Interviewer: The target is DNA repair protein RecO.

Target sequence: MGNPRLSLEWEDEAYVLSARSHGETGAIVELLTEARGKVAAHVAGAASRRMKPFLQPGARVIVRYRAKVEGQLGSATLEPMGEGPSSLFDDRLALAGLSAAAAVAAAALPEREAHPGAFHALEALIRVLEIPEIWPAVYVRYEAGLLQELGFGLDLSKCAATGAFDDLVYVSPRTGRAVSREAGKPYHDKLLPLPPFMLSSQGGLAEGDVKAGLDITGHFLEQFVFGPLNRPLPPARLWLLDRLAEADKL

Starting binder: MARLLRDILRRLRRWLRRMRGSGGREDQGELFLELIDDIVDYFKALKKDPDDPEAAEEILKKMRRAASNFSGWFAGLLNLIIDLADELLKKKRR

The predicted pose of the binder on its target:
Amino acid sequence: MGNPRLSLEWEDEAYVLSARSHGETGAIVELLTEARGKVAAHVAGAASRRMKPFLQPGARVIVRYRAKVEGQLGSATLEPMGEGPSSLFDDRLALAGLSAAAAVAAAALPEREAHPGAFHALEALIRVLEIPEIWPAVYVRYEAGLLQELGFGLDLSKCAATGAFDDLVYVSPRTGRAVSREAGKPYHDKLLPLPPFMLSSQGGLAEGDVKAGLDITGHFLEQFVFGPLNRPLPPARLWLLDRLAEADKL
Amino acid sequence: MARLLRDILRRLRRWLRRMRGSGGREDQGELFLELIDDIVDYFKALKKDPDDPEAAEEILKKMRRAASNFSGWFAGLLNLIIDLADELLKKKRR
Repeated sequence: MGNPRLSLEWEDEAYVLSARSHGETGAIVELLTEARGKVAAHVAGAASRRMKPFLQPGARVIVRYRAKVEGQLGSATLEPMGEGPSSLFDDRLALAGLSAAAAVAAAALPEREAHPGAFHALEALIRVLEIPEIWPAVYVRYEAGLLQELGFGLDLSKCAATGAFDDLVYVSPRTGRAVSREAGKPYHDKLLPLPPFMLSSQGGLAEGDVKAGLDITGHFLEQFVFGPLNRPLPPARLWLLDRLAEADKL
Repeated sequence: MARLLRDILRRLRRWLRRMRGSGGREDQGELFLELIDDIVDYFKALKKDPDDPEAAEEILKKMRRAASNFSGWFAGLLNLIIDLADELLKKKRR
């Protein structure tokens, strides 16, 4: 049940997740709003030089939305909040991370369902993109949290087999539950390696950990989110993996 | 400069007082982002060779206390970033 006062005409802060051309001068944009979740809208004049930089993934805007009929595609005007992502980030790898985060959110989140956690997690990721040493690990946590928001959260609190709370080094690809070294030893080739940074305990960030984390979240996104929609992982997510490998960040 | 770390510490002390005084009535999303901004600034300050190791340690302690006001996804993100900052601080003190 939606909030009727917020369905036809409203204003909110949003991040642009995607934009595609529509007609000669307009675009259909997908926005992640704080109060109303993911919303699609038509933006007139999107091809203009003024608007073009703000129709990139991760652009922060004030959206003024209007629709004539509840539930149908409305129109929006976008007021930029600062500069577009390409102007703010010199780091092409960070922009690839942002594009992947936006694409995954756009593909995974239901329309018009509030997910304030997803909104604020995207904000946090954007803020840490300035710090090359940490944002790839934060990205993995972003995807894990998105899975949790959608009801497919990992359970890394204890070993699924023994109940042990320590030495958790695998994730079951079937259940998303952690498995201890001892319990997983007989079939470790059928389990996903669990990097320590995905646990709440201190473990640091070692070589290979980001890749292991992305393999976990990518697997569960494919199996539980995109597979049922008959969709692959978004191309930007696959490109991110390639770009991280090229930068020797995996 | 010592002012960078002390400015961060001052903001974090103010943040913590607001959290206690508000009783949870402040915008949790805004509080979360303010904390993220402080942690990012702290990370930047650590990369420049901290000139006040005592302030750097105090900030880390207060960030962990601040992070304890969140749960779920937010707590996970905050604790990860704080843990990585802790490692950087330990490397600088060698």

Designer: All structures and binding outcomes here are predictions from a model, not measurements.

Interviewer: The first round is L33A+L77F. Binder L33, in helix 2, rests on target E123, and L77, in helix 4, on target A121 and R141. Does predicted binding weaken or strengthen?

Designer: Neither, so the start remains the incumbent. A33's backbone hydrogen-bonds to target R127, and F77 additionally reaches A124, V138 and Y142. That patch apparently accepts a larger nonpolar group.

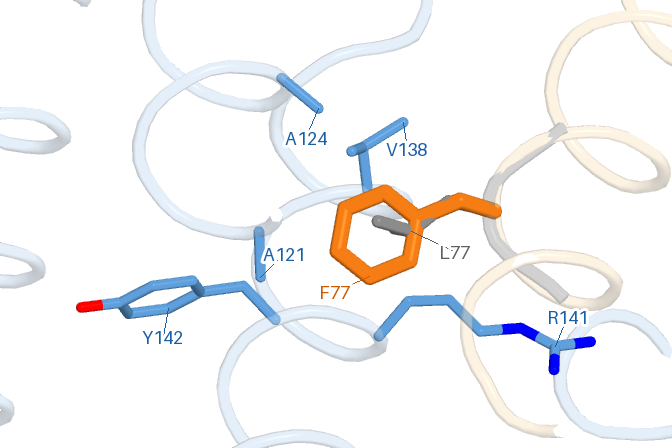
L77F beside target A121, V138 and Y142, with the old side chain gray, the new orange and target residues blue. In every panel, a dashed line is a polar contact in that particular model; the description keeps to bonds found in a majority of the models.

Interviewer: In D27Y+D37M, binder loop residue D27 lies near the target's like-charged E34, while D37 forms a salt bridge with target R127. Does stronger predicted binding result?

Designer: No, it weakens greatly. Y27 finds no lasting partner, M37 merely lies against R127, and the binder shifts. Losing the charge pair plausibly outweighs any relief from repulsion.

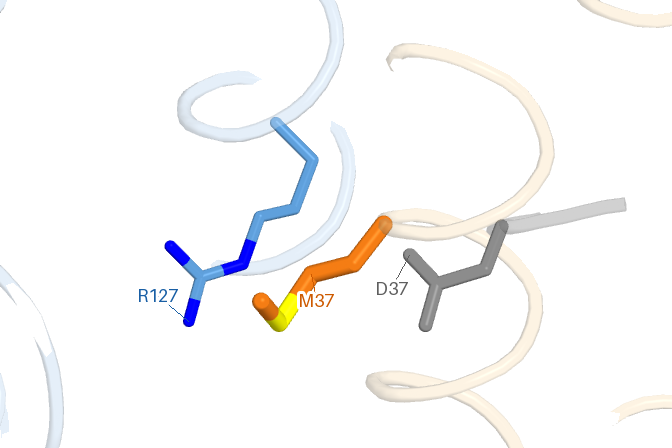
D37M beside target R127.

Interviewer: Now E26R+L33A+W73N+D83N. Binder E26 has no stable contact and L33 meets target E123. W73 covers a patch including target G117, Y142 and L146, while D83 grazes S201 and Q202. Is this a stronger predicted binder?

Designer: Yes, and it becomes the incumbent. R26 stays unengaged, A33 meets target R127, N73 brushes R141 and G145, and N83 skims the loop around Q202. Shedding tryptophan's broad contact does not obviously explain a gain, and no single change can be credited.

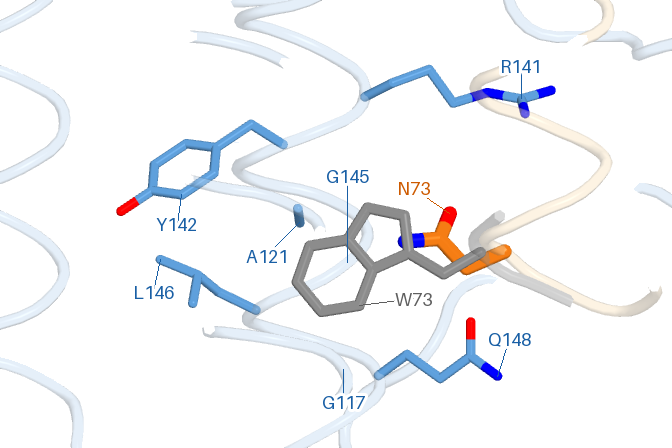
W73N among target G117, R141, Y142 and G145.

Interviewer: Take K62L+G76I+L77M+I81L. Binder K62, in helix 3, is off the interface. G76 grazes target R141, L77 meets A121 and R141, and I81 meets V128 and V138. Better, worse or equivalent in prediction?

Designer: Equivalent, so the incumbent stays. L62 remains unengaged, I76 leans on target R141, M77 meets A124, V138 and R141, and L81 keeps V128. These swaps probably preserve similar nonpolar coverage.

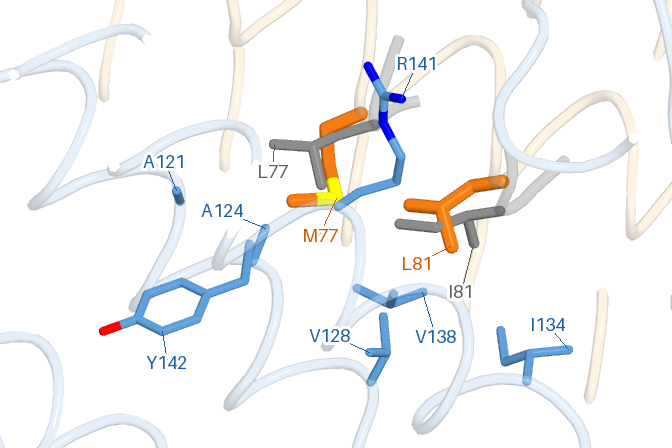
L77M and I81L near target A124, V128, V138 and R141.

Interviewer: In G29D+K47P+I81Q+L84Q, binder G29 brushes target H120 and E123, and K47 pairs with E133. I81 lies against target V128 and V138, L84 against I134 and G204. Claim: predicted binding matches the incumbent's.

Designer: False; it is far worse, with no reliable placement on the target. Proline may distort helix 2 while removing a salt bridge, and the glutamines bring polar groups to a greasy surface.

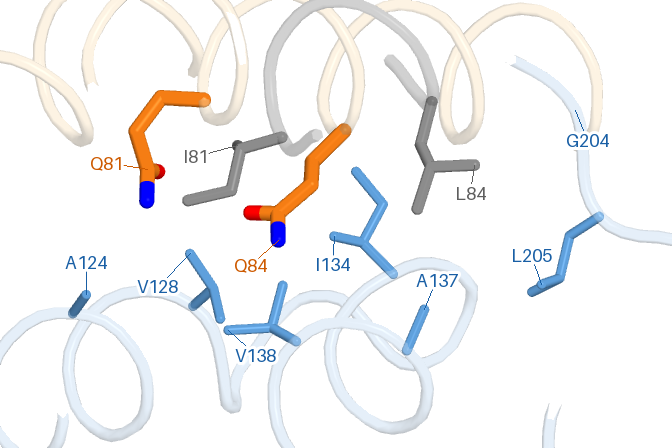
L84Q and I81Q, overlaid on the earlier pose, near target V128, I134 and V138.

Interviewer: For V40Y+K47T, binder V40 sits against target V128, E130 and I131, and K47 bridges to E133. Does modelled binding weaken or strengthen?

Designer: It weakens sharply. Y40 touches target R127 and I131 and hydrogen-bonds to E130, but T47 has no steady partner and binder K44 loses its bridge to E130. Lost charge pairing along this acidic stretch is a likely cause.

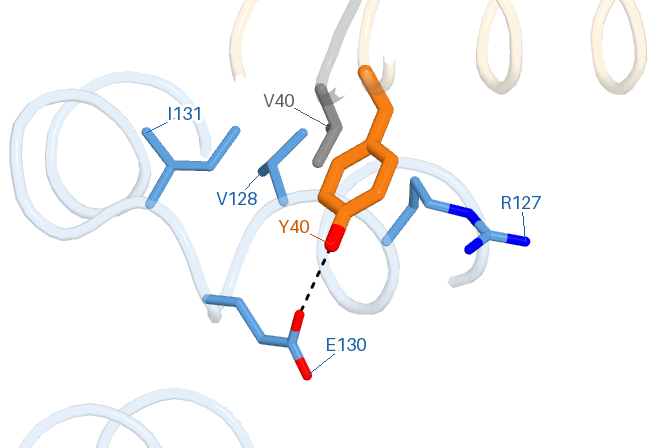
V40Y beside target R127, V128, E130 and I131.

Interviewer: In I81E+L88F, binder I81 contacts target V128 and V138, and L88 contacts E133 and I134. Is stronger binding expected?

Designer: No, it matches the incumbent, which stays. E81 still meets target V138, while F88 only grazes E133. Tolerating a charge suggests that position 81 is not tightly buried.

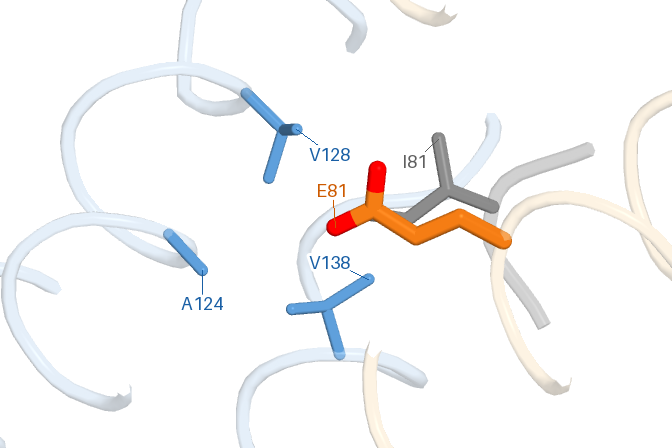
I81E near target A124, V128 and V138.

Interviewer: Next is V40R+F74D. Binder V40 lies against target V128, E130 and I131, and F74 against H120. Is this a stronger predicted binder?

Designer: Yes, and it is the new incumbent. R40 stays against target I131, forms a salt bridge with E130 and hydrogen-bonds to R127's backbone. D74 hydrogen-bonds to target H120. Both supply polar partners for polar groups, so either could contribute.

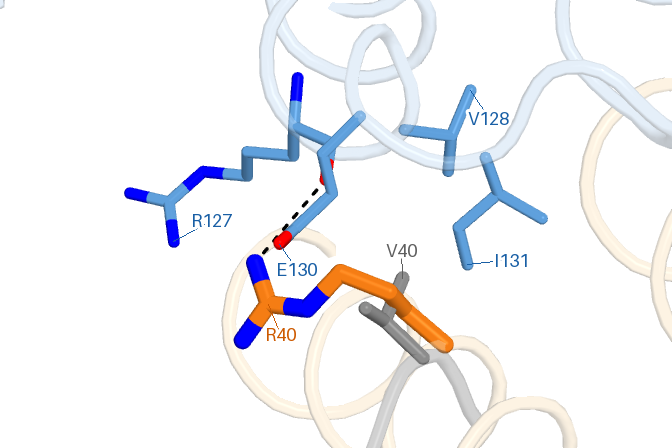
V40R beside target R127, E130 and I131.

Interviewer: Evaluate F32I+K47L+D74N+L84M. Binder F32 rests on target H120 and A124, K47 pairs with E133, D74 bonds to H120, and L84 meets I134, G204 and L205. What is the prediction?

Designer: A worse binder. I32 loses steady contact, L47 touches target E133 without charge pairing, and N74 only skims H120. M84 retains target I134 and L205, so the other changes seem likelier causes.

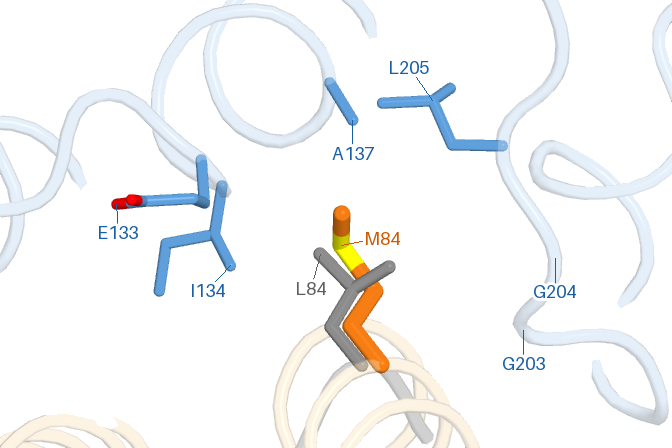
L84M near target I134, A137 and L205.

Interviewer: Consider R40W+D74Y+L77D+L80Y. Binder R40 bridges to target E130 and D74 bonds to H120. L77 meets target A121, A124 and R141, while L80 meets A137, V138, R141 and F197. Claim: predicted binding is about unchanged.

Designer: False; it is worse, and the binder shifts. W40 lies along target I131, E133 and I134, Y74 hydrogen-bonds to E123, and Y80 keeps A137 and F197. D77 puts a charge against target V138, which may be costly, as may the added aromatic bulk.

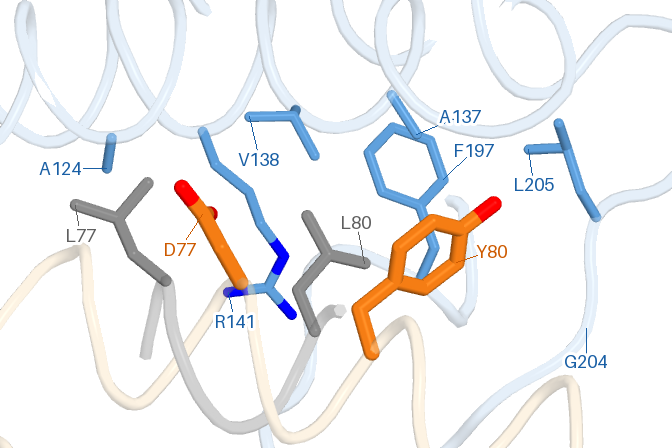
L80Y and L77D near target A137, V138, R141 and F197.

Interviewer: In R40K+N73Y+L77Y+N83Q, binder R40 pairs with target E130, N73 bonds to R141, L77 meets A121, A124 and R141, and N83 bonds to the S200 and Q202 backbone. Does predicted binding weaken or strengthen?

Designer: It weakens greatly. K40 preserves arginine's contacts, but Y73 loses the hydrogen bond to target R141 and Q83 the one to S200. Y77 bonds to target A124's backbone. Since F77 was tolerated, ring size alone is a poor explanation; the paired tyrosines may crowd the interface.

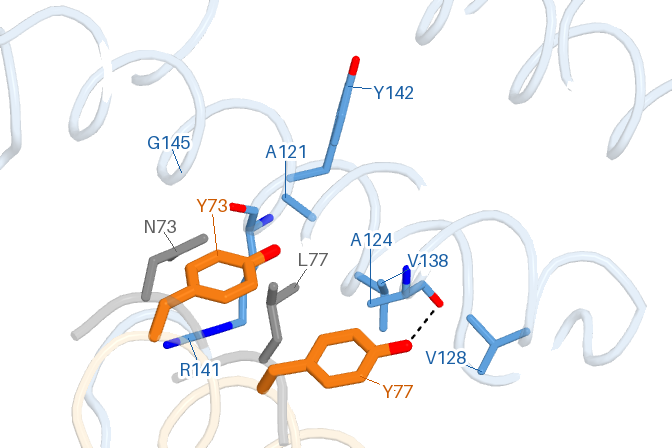
L77Y and N73Y near target A121, A124, V138 and R141.

Interviewer: For R18K+E87A, binder R18, in helix 1, has no regular target contact, and E87 lies against target G203 and G204. Does stronger modelled binding result?

Designer: No, it matches the incumbent, which is kept. K18 remains unengaged and A87 still touches target G203, so the glutamate's charge seems dispensable.

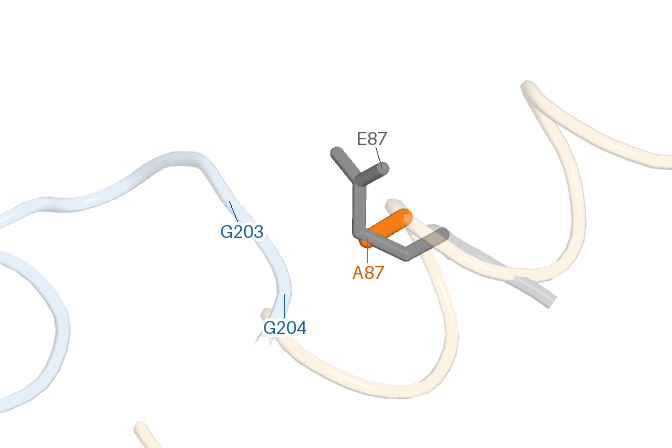
E87A beside target G203 and G204.

Interviewer: In R40A+G76A, binder R40 engages target E130, I131 and R127's backbone, while G76 brushes R141. Is this a stronger predicted binder?

Designer: No, it binds about as well, and the incumbent stays. A40 only grazes target V128 and I131, while A76 settles against R141. Either R40's bonds matter less than they appear to, or alanine at 76 compensates, perhaps by steadying its helix.

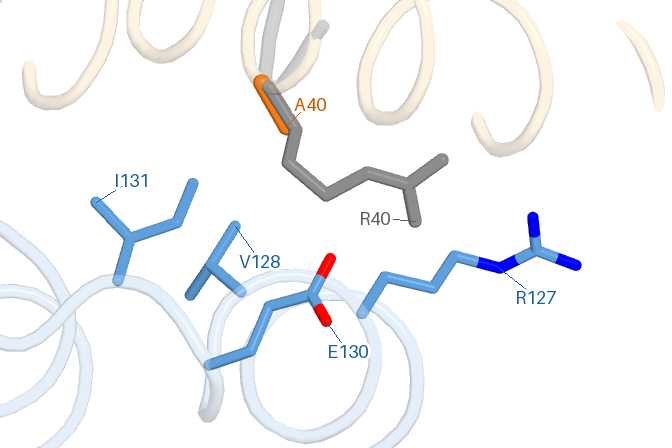
R40A near target R127, V128, E130 and I131.

Interviewer: Evaluate F32A+K47M+I81V+L84P. Binder F32 covers target H120 and A124, K47 pairs with E133, I81 meets I134 and V138, and L84 meets I134, G204 and L205. What is the prediction?

Designer: A far worse binder, with no dependable pose. Proline probably disrupts helix 4, while the other changes remove nonpolar bulk and a charge pair.

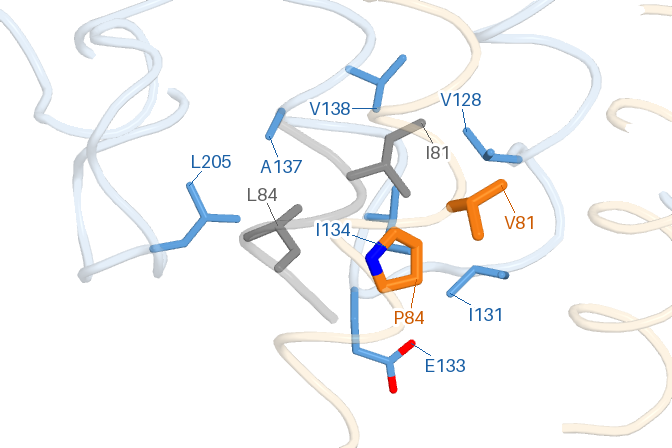
L84P and I81V, overlaid on the earlier pose, near target I134, V138 and L205.

Interviewer: Which design is best overall?

Designer: The one carrying E26R+L33A+V40R+W73N+F74D+D83N, predicted to bind far better than the start, with a confidently modelled interface.

Its sequence: MARLLRDILRRLRRWLRRMRGSGGRRDQGELFAELIDDIRDYFKALKKDPDDPEAAEEILKKMRRAASNFSGNDAGLLNLIINLADELLKKKRR

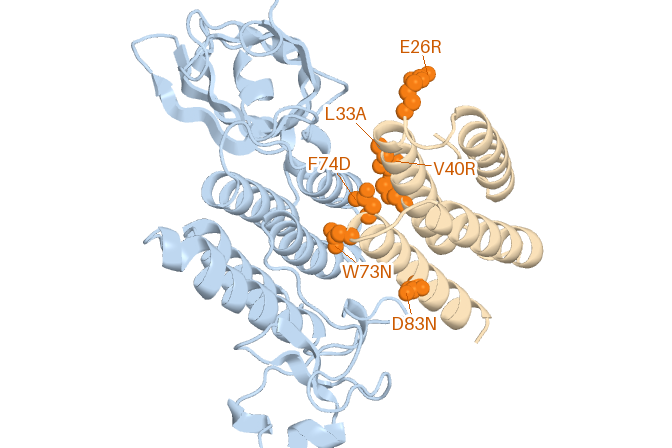
The final complex, with the target pale blue, the binder pale orange and side chains differing from the start as orange spheres.

Interviewer: What does this target want from a binder?

Designer: The predictions favor nonpolar packing bordered by polar partners, though changes came in groups, so individual roles are inferred.

On binder helix 2, keep F32, I36 and F43 against target H120, A124, I131 and I134. Match the target's charges, with acidic D37 facing R127 and basic K44 and K47 facing E130 and E133. Arginine suits position 40 but appears replaceable.

On binder helix 4, keep nonpolar side chains at 77, 80 and 84 against target A121, V138, F197 and L205. Small polar N73, D74 and N83 suit target R141, H120 and the loop backbone around Q202. Binder positions 76, 81, 87 and 88 seem more forgiving.

Avoid helical prolines, several new aromatics at once, and replacing F32, D37, K47 or L84: every variant doing so is predicted to bind worse.